# Fitting a minibinder to an SRPBCC family protein

The target was an SRPBCC family protein from Lacticaseibacillus paracasei. Its site combined a helical stretch with neighbouring loops, offering both hydrophobic and polar side chains.

Target sequence: MQDFFTNDLLIHANQNAVMAILANPRKLIEWDPEIQSISEDKHGHRFIILRTNSALNPREQMTISVKKNTVIYHSTGGRVAYDVIFSLITEENGTAVTEQVLLDSASVKGLPVKLLAPIAKHAFMINLTNLATFVERWALMEDGEAK

Starting minibinder sequence: SKEELIDELAEVFKDFYENKIKKGSLKDFEEFLEEVKEIFKKFGLYDEQVKKALKKFKEQYKDALENDPKLTPEQKKSNILAAMIVFIFEYLNQ

This is the structural model for those sequences.
Amino acid sequence: MQDFFTNDLLIHANQNAVMAILANPRKLIEWDPEIQSISEDKHGHRFIILRTNSALNPREQMTISVKKNTVIYHSTGGRVAYDVIFSLITEENGTAVTEQVLLDSASVKGLPVKLLAPIAKHAFMINLTNLATFVERWALMEDGEAK
Amino acid sequence: SKEELIDELAEVFKDFYENKIKKGSLKDFEEFLEEVKEIFKKFGLYDEQVKKALKKFKEQYKDALENDPKLTPEQKKSNILAAMIVFIFEYLNQ
């Protein structure tokens, strides 16, 4: 795996709220507008993600690894294989999220990373902002629904 | 060289993606594709395969503009540029 880019964003919600959304792949459809459907395979180990026809990976398989303060999305089966590593740090005003994206350069040897990286970085940042909006609204609704 | 081709394409791709004057209409994309075509011509690499691919990308982008209303203009641009980059990779390594 090879470094592709990194994005950072402060989400104004506690770490448990951010983790709850990131650790649930079925919630991706709530904040990633490219996604048309998400289903589990027959064995329950992988998620099949169908995106718009215009997406780089119109179809991909995703597995997820969840640790104490880290969520890893492992994507295979599309045009490009990649990992997204979310690292969470609690701060006074919310959760600092680092989104590190790694490419499987062996599966796409000679890929012009120079062309792709700035474009993909910006697209991932838009989705990270969508995540923040979704989590912040969700956390507020949970507080407002305490009774 | 192939590296010089990629460098020139990178500037044109960046300009299309980042330029607020080019809001990503189909006409904006057609102008962008003419710039891409001229770069391939400059390096002696504009053949029928490239011509057909650029035509296909135009139709794919038109379809996204009409049928992907949940995507922002920036996401539609990034998607089509990513697809073009994959084509360029495959084309240059054949």

The 94-residue binder met this site mainly through helices 1 and 4. Every structure and outcome here was computed, and nothing was measured. Each variant was made from the working design, the best so far, and ranked against it. Residues belong to the binder unless marked as the target's.

## Helix 4 and the target's polar loops

If tested, L9A+N79W should come out behind the starting design. N79 had hydrogen-bonded to target E34 and rested against target S54 and A55, while L9 in helix 1 only grazed target L115. The variant could not be placed reliably on the target. Tryptophan may have crowded the polar loops, or alanine may have loosened the binder's own packing.

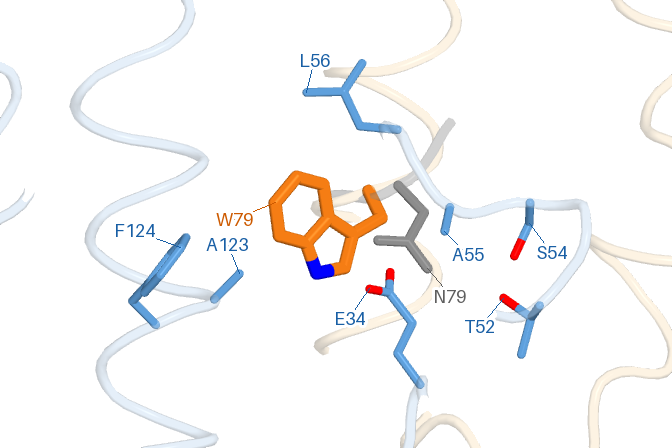
N79W is shown near target E34, S54, A55 and L56, with the old side chain gray, the new one orange and target residues blue. The close-ups each come from a single predicted structure, whose polar contacts are dashed; a bond that most other predictions lack is treated as absent in the text.

The E74Q+Q75M variant was predicted to bind about as tightly as the working design. E74 had lain against target H122 and I126, which Q74 only brushed. Position 75 traded target I126 for target P33, a plausible partner for methionine, so gains and losses may have balanced.

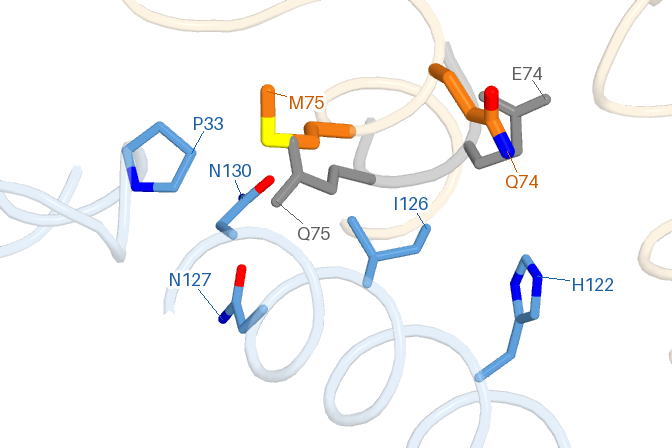
E74Q+Q75M is shown with target P33, H122, I126, N127 and N130.

Against the working design, N79H+F89L was predicted to be weaker. It replaced the amide that bonded to target E34 and the ring that covered target G110, L111 and P112. No dependable pose emerged, so the contacts could not show which edit mattered.

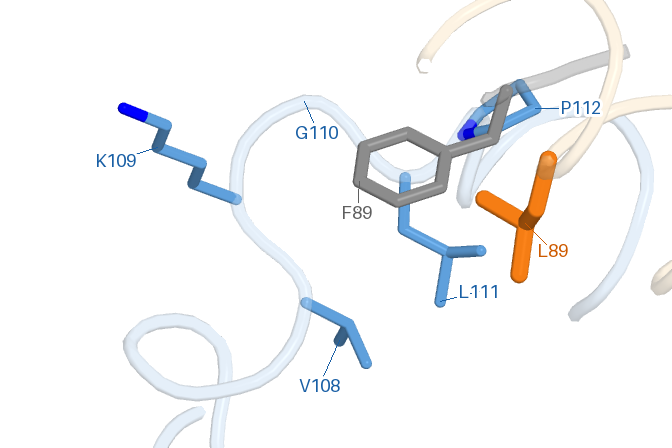
F89L is shown near target G110, L111 and P112, with the variant laid onto the earlier design's pose.

## Helix 1 and the loop before helix 4

In a test, I6L+F13M should finish level with the working design. L6 kept the contact with target P112, while position 13 moved from target I119 to target L115. Both side chains stayed hydrophobic, which may have been enough for this surface.

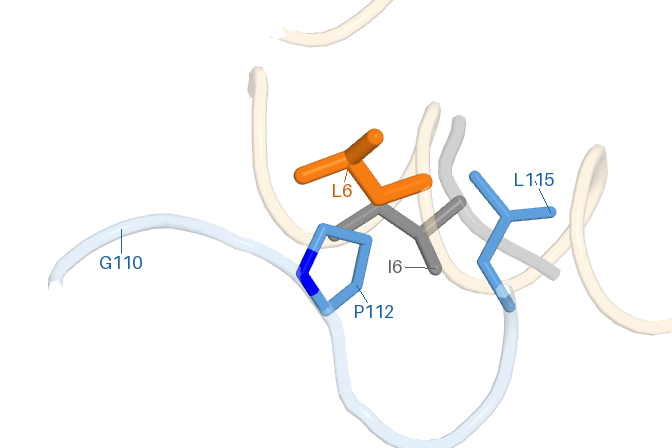
I6L is shown with target G110, P112 and L115.

The K70Q+L71R variant was expected to hold the target about as well as the working design. Q70 lost a faint touch on target P33. L71 had nestled against target P33 and E34, whereas R71 formed a salt bridge with that glutamate. The charge pair apparently made up for the lost packing, and the starting design stayed in place.

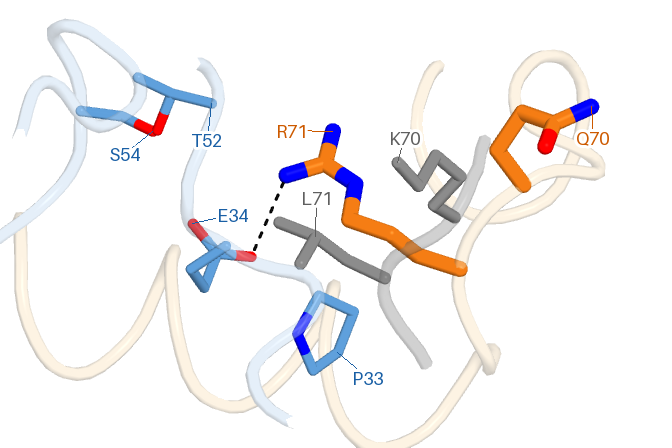
K70Q+L71R is shown with target P33, E34, T52 and S54.

## The binding faces of helices 1 and 4

Compared with the working design, D7A+A83K was predicted to be stronger. A83 had no stable partner, but K83 hydrogen-bonded to the backbone of target N53 and lay along target S54, A55 and L56. A7 gave up the salt bridge to target K114, and I6 and A10 lost their packing. Lysine's long reach and polar tip may have outweighed those losses, though neither edit was tried alone. Both were carried forward.

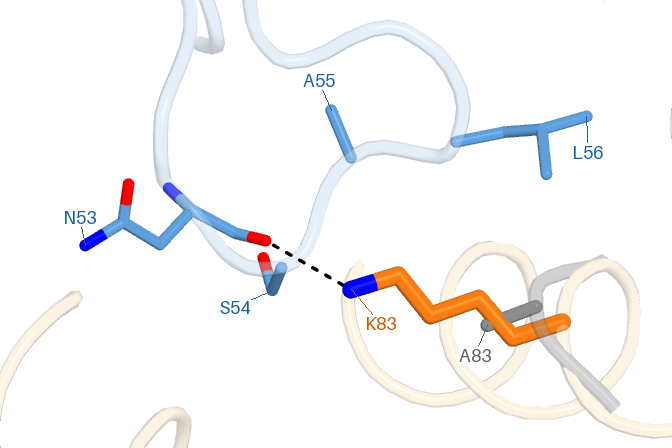
A83K is shown with target N53, S54, A55 and L56.

If tested, A82F+K83Q should come out even with the new working design. Where A82 had made only glancing contact, F82 pressed against target L56, L116, I119 and A120. Q83 shifted the backbone hydrogen bonding to target S54 and A55. Helix 1 gained packing, but D68 and L71 lost some and Q75 lost its hydrogen bond to target N127, perhaps cancelling the benefit.

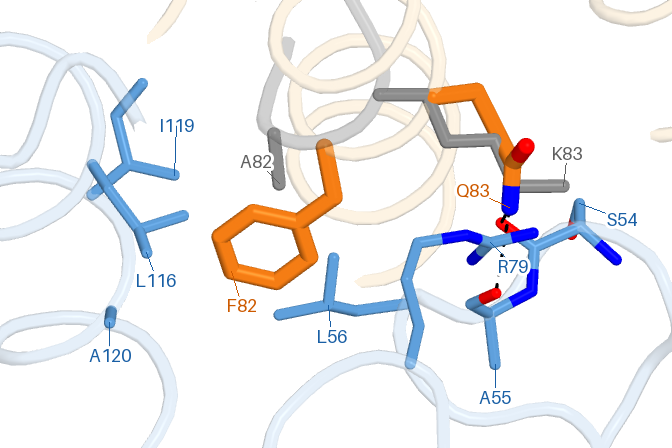
A82F+K83Q is shown with target S54, A55, L56, L116, I119 and A120.

The A7D+Y17I variant was predicted to bind more tightly than the working design. D7 restored the salt bridge to target K114. I17 gave up tyrosine's hydrogen bond to target H122 but fitted against target P118, I119 and H122, a patch that plausibly suited a compact hydrophobic residue. The pose shifted: I6, A10 and F13 gained contacts, while D68, Q75 and N79 lost some. Better seating of helix 1 may explain the result, though the credit could not be divided. Both edits were kept, alongside K83.

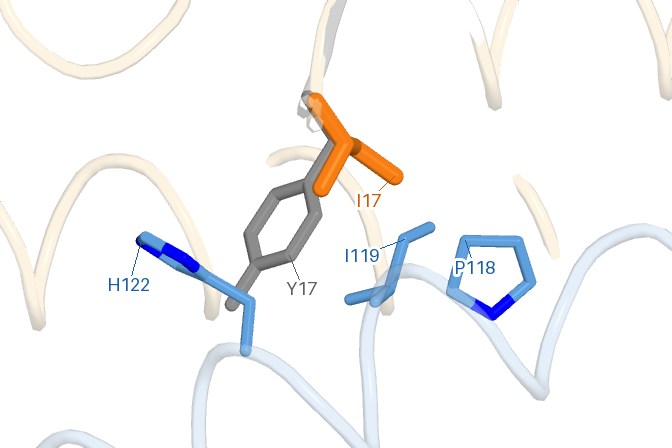
Y17I is shown with target P118, I119 and H122, with the old binder laid onto the new pose.

Set against the working design, V86M+F89L was modelled as equivalent. The longer M86 settled onto target L56 and R79, which valine had scarcely reached. The smaller L89 kept target L111 and P112 but lost target G110, suggesting an even trade in packing.

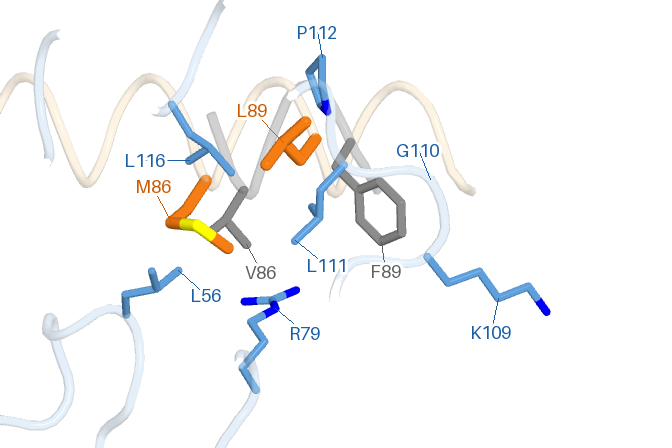
V86M+F89L is shown with target L56, R79, G110, L111 and P112.

Put to a test, D7Y+N79A should fall behind the working design. Y7 leaned on target K114 without pairing with its charge, and A79 could not hydrogen-bond to target E34. Losing these polar links was a likely cause, but their separate costs were unknown.

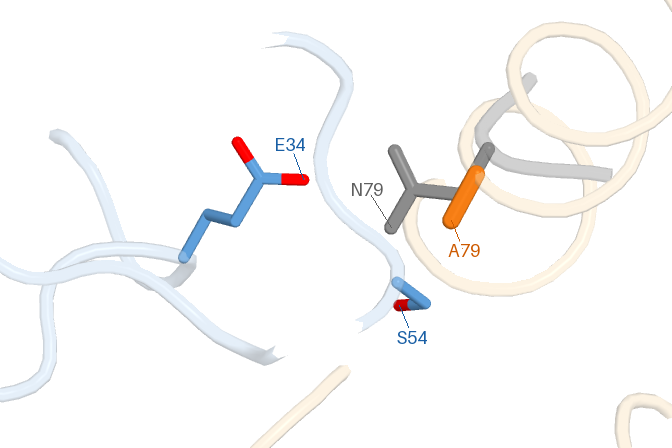
N79A is shown with target E34 and S54.

## Helix 4 and the target's hydrophobic patch

The A82I+I88A variant was predicted to bind about as tightly as the working design. I82 reached target L56 and I119, where alanine had only skimmed the latter. A88 lost touch with target L115, and L71 left target E34. Packing added in one place seemingly offset packing removed elsewhere.

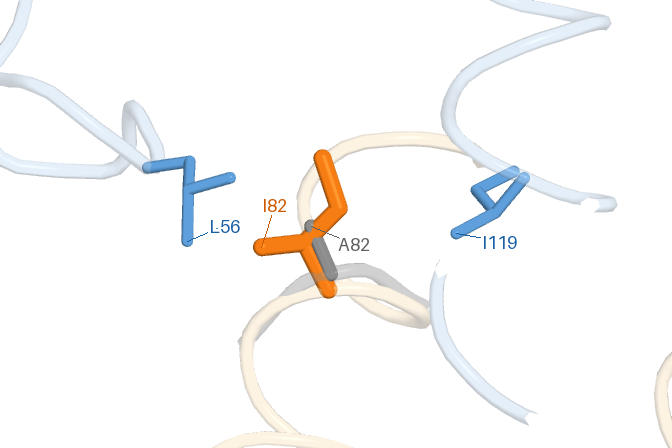
A82I is shown with target L56 and I119.

Relative to the working design, I85F was predicted to be far stronger. I85 had sat against target L115, L116 and I119. F85 kept those partners and extended to target L56, L111 and P112, so its broad ring probably filled space between the target's helix and loops. V86 and F89 also gained packing against target L56, and N93 formed a hydrogen bond to the backbone of target G110, although L71 and L81 lost some packing. The gain belonged to this single edit, which was carried forward.

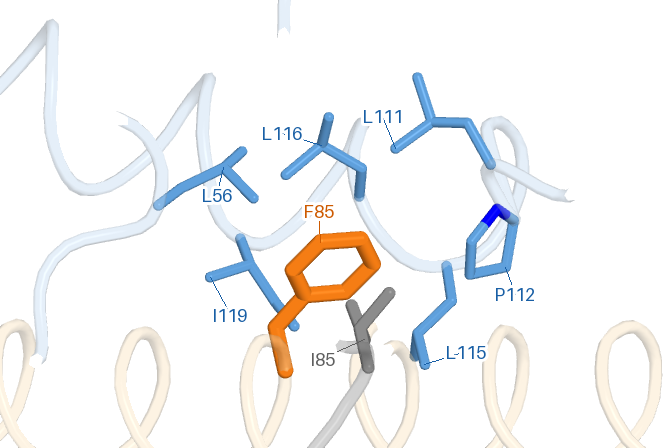
I85F is shown with target L56, L111, P112, L115, L116 and I119.

## The start of helix 1 and the end of helix 4

If tested, D7N should come out level with the working design. Neutral asparagine lost the salt bridge and hardly met target K114, suggesting that this charge pair contributed little here.

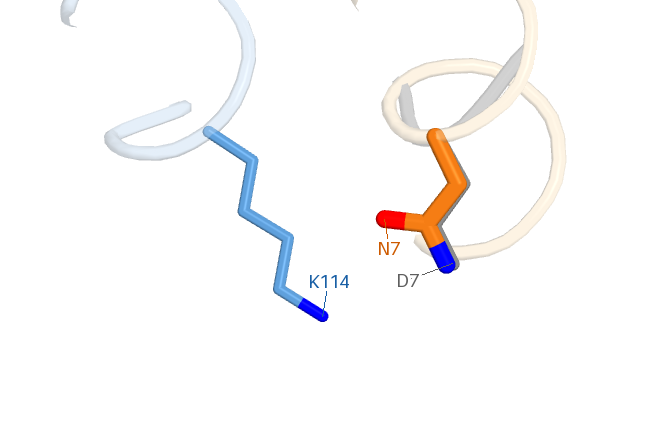
D7N is shown with target K114.

The I6V variant was expected to bind about as well as the working design. The shorter valine kept target P112 but no longer reached target L115. That contact may have been dispensable because F13, F85 and I88 also covered the same leucine.

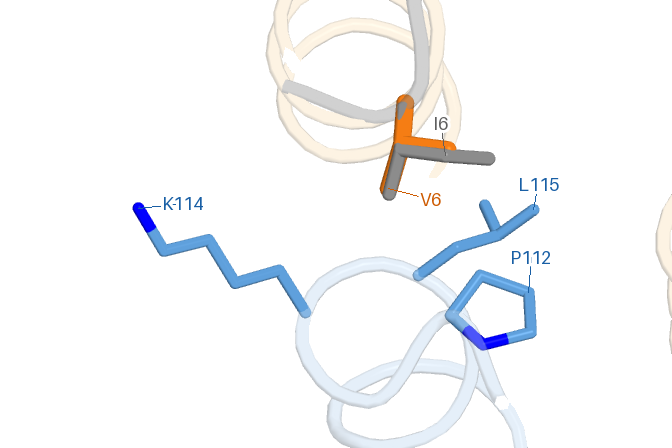
I6V is shown with target P112, K114 and L115.

Against the working design, V86I was computed to be equivalent. Isoleucine kept valine's contact with target L56 and added target A55, but the extra carbon apparently buried too little surface to matter.

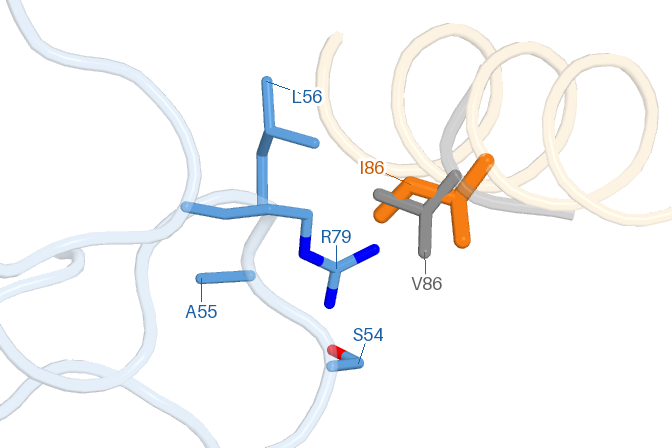
V86I is shown with target S54, A55, L56 and R79.

In a test, F89R+N93G should trail the working design. F89 had covered target L56, L111 and P112, whereas R89 kept only target L111 and brought a positive charge close to target R79. G93 lost the hydrogen bond to target G110. L81 regained target I119, but repulsion, lost contacts and glycine's poor helix propensity may have outweighed that.

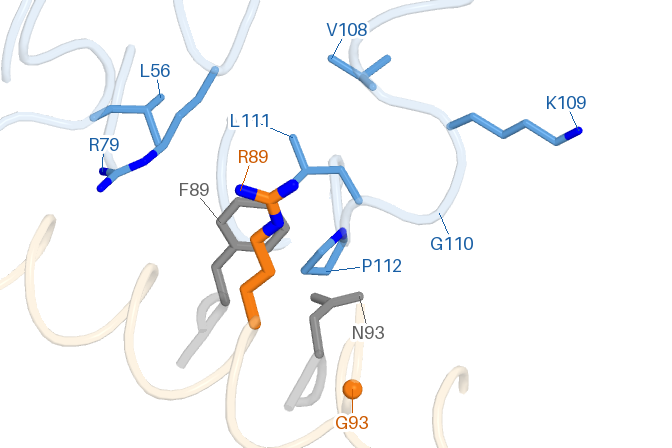
F89R+N93G is shown with target L56, R79, G110, L111 and P112.

## The whole interface

The best design was the I85F variant, which differed from the start by Y17I+A83K+I85F. It was predicted to bind far better than the start, and its interface was modelled with confidence.

Final sequence: SKEELIDELAEVFKDFIENKIKKGSLKDFEEFLEEVKEIFKKFGLYDEQVKKALKKFKEQYKDALENDPKLTPEQKKSNILAKMFVFIFEYLNQ

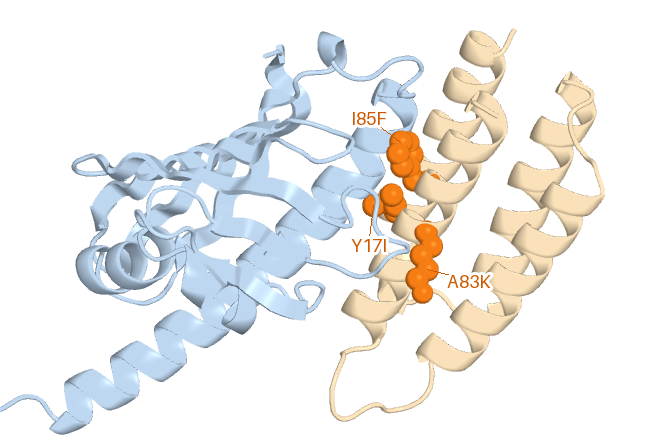
The final complex is shown with the target pale blue, the binder pale orange and the side chains from Y17I+A83K+I85F as orange spheres.

The predictions favored hydrophobic coverage of target L56, L111, P112, L115, L116 and I119, most clearly by phenylalanine at binder position 85. Nonpolar residues at 6, 13, 86 and 89 supported it and tolerated some change in shape. Isoleucine at 17 and lysine at 83 each arrived in a favorable pair, so their individual value was less certain, and K83 was not among the final contacts.

Around this patch, D7 paired with target K114, E90 paired with target R79, Q75 bonded to target N130 and N93 bonded to the backbone of target G110. The charge at position 7 appeared optional.

The predictions disfavored a positive charge at 89 combined with glycine at 93. They also counselled keeping N79: although it was absent from the final contacts, every variant that replaced it fell behind, always alongside another edit. Added contacts often brought no predicted gain, and the largest came from a ring that spanned the target's helix and its neighbouring loops.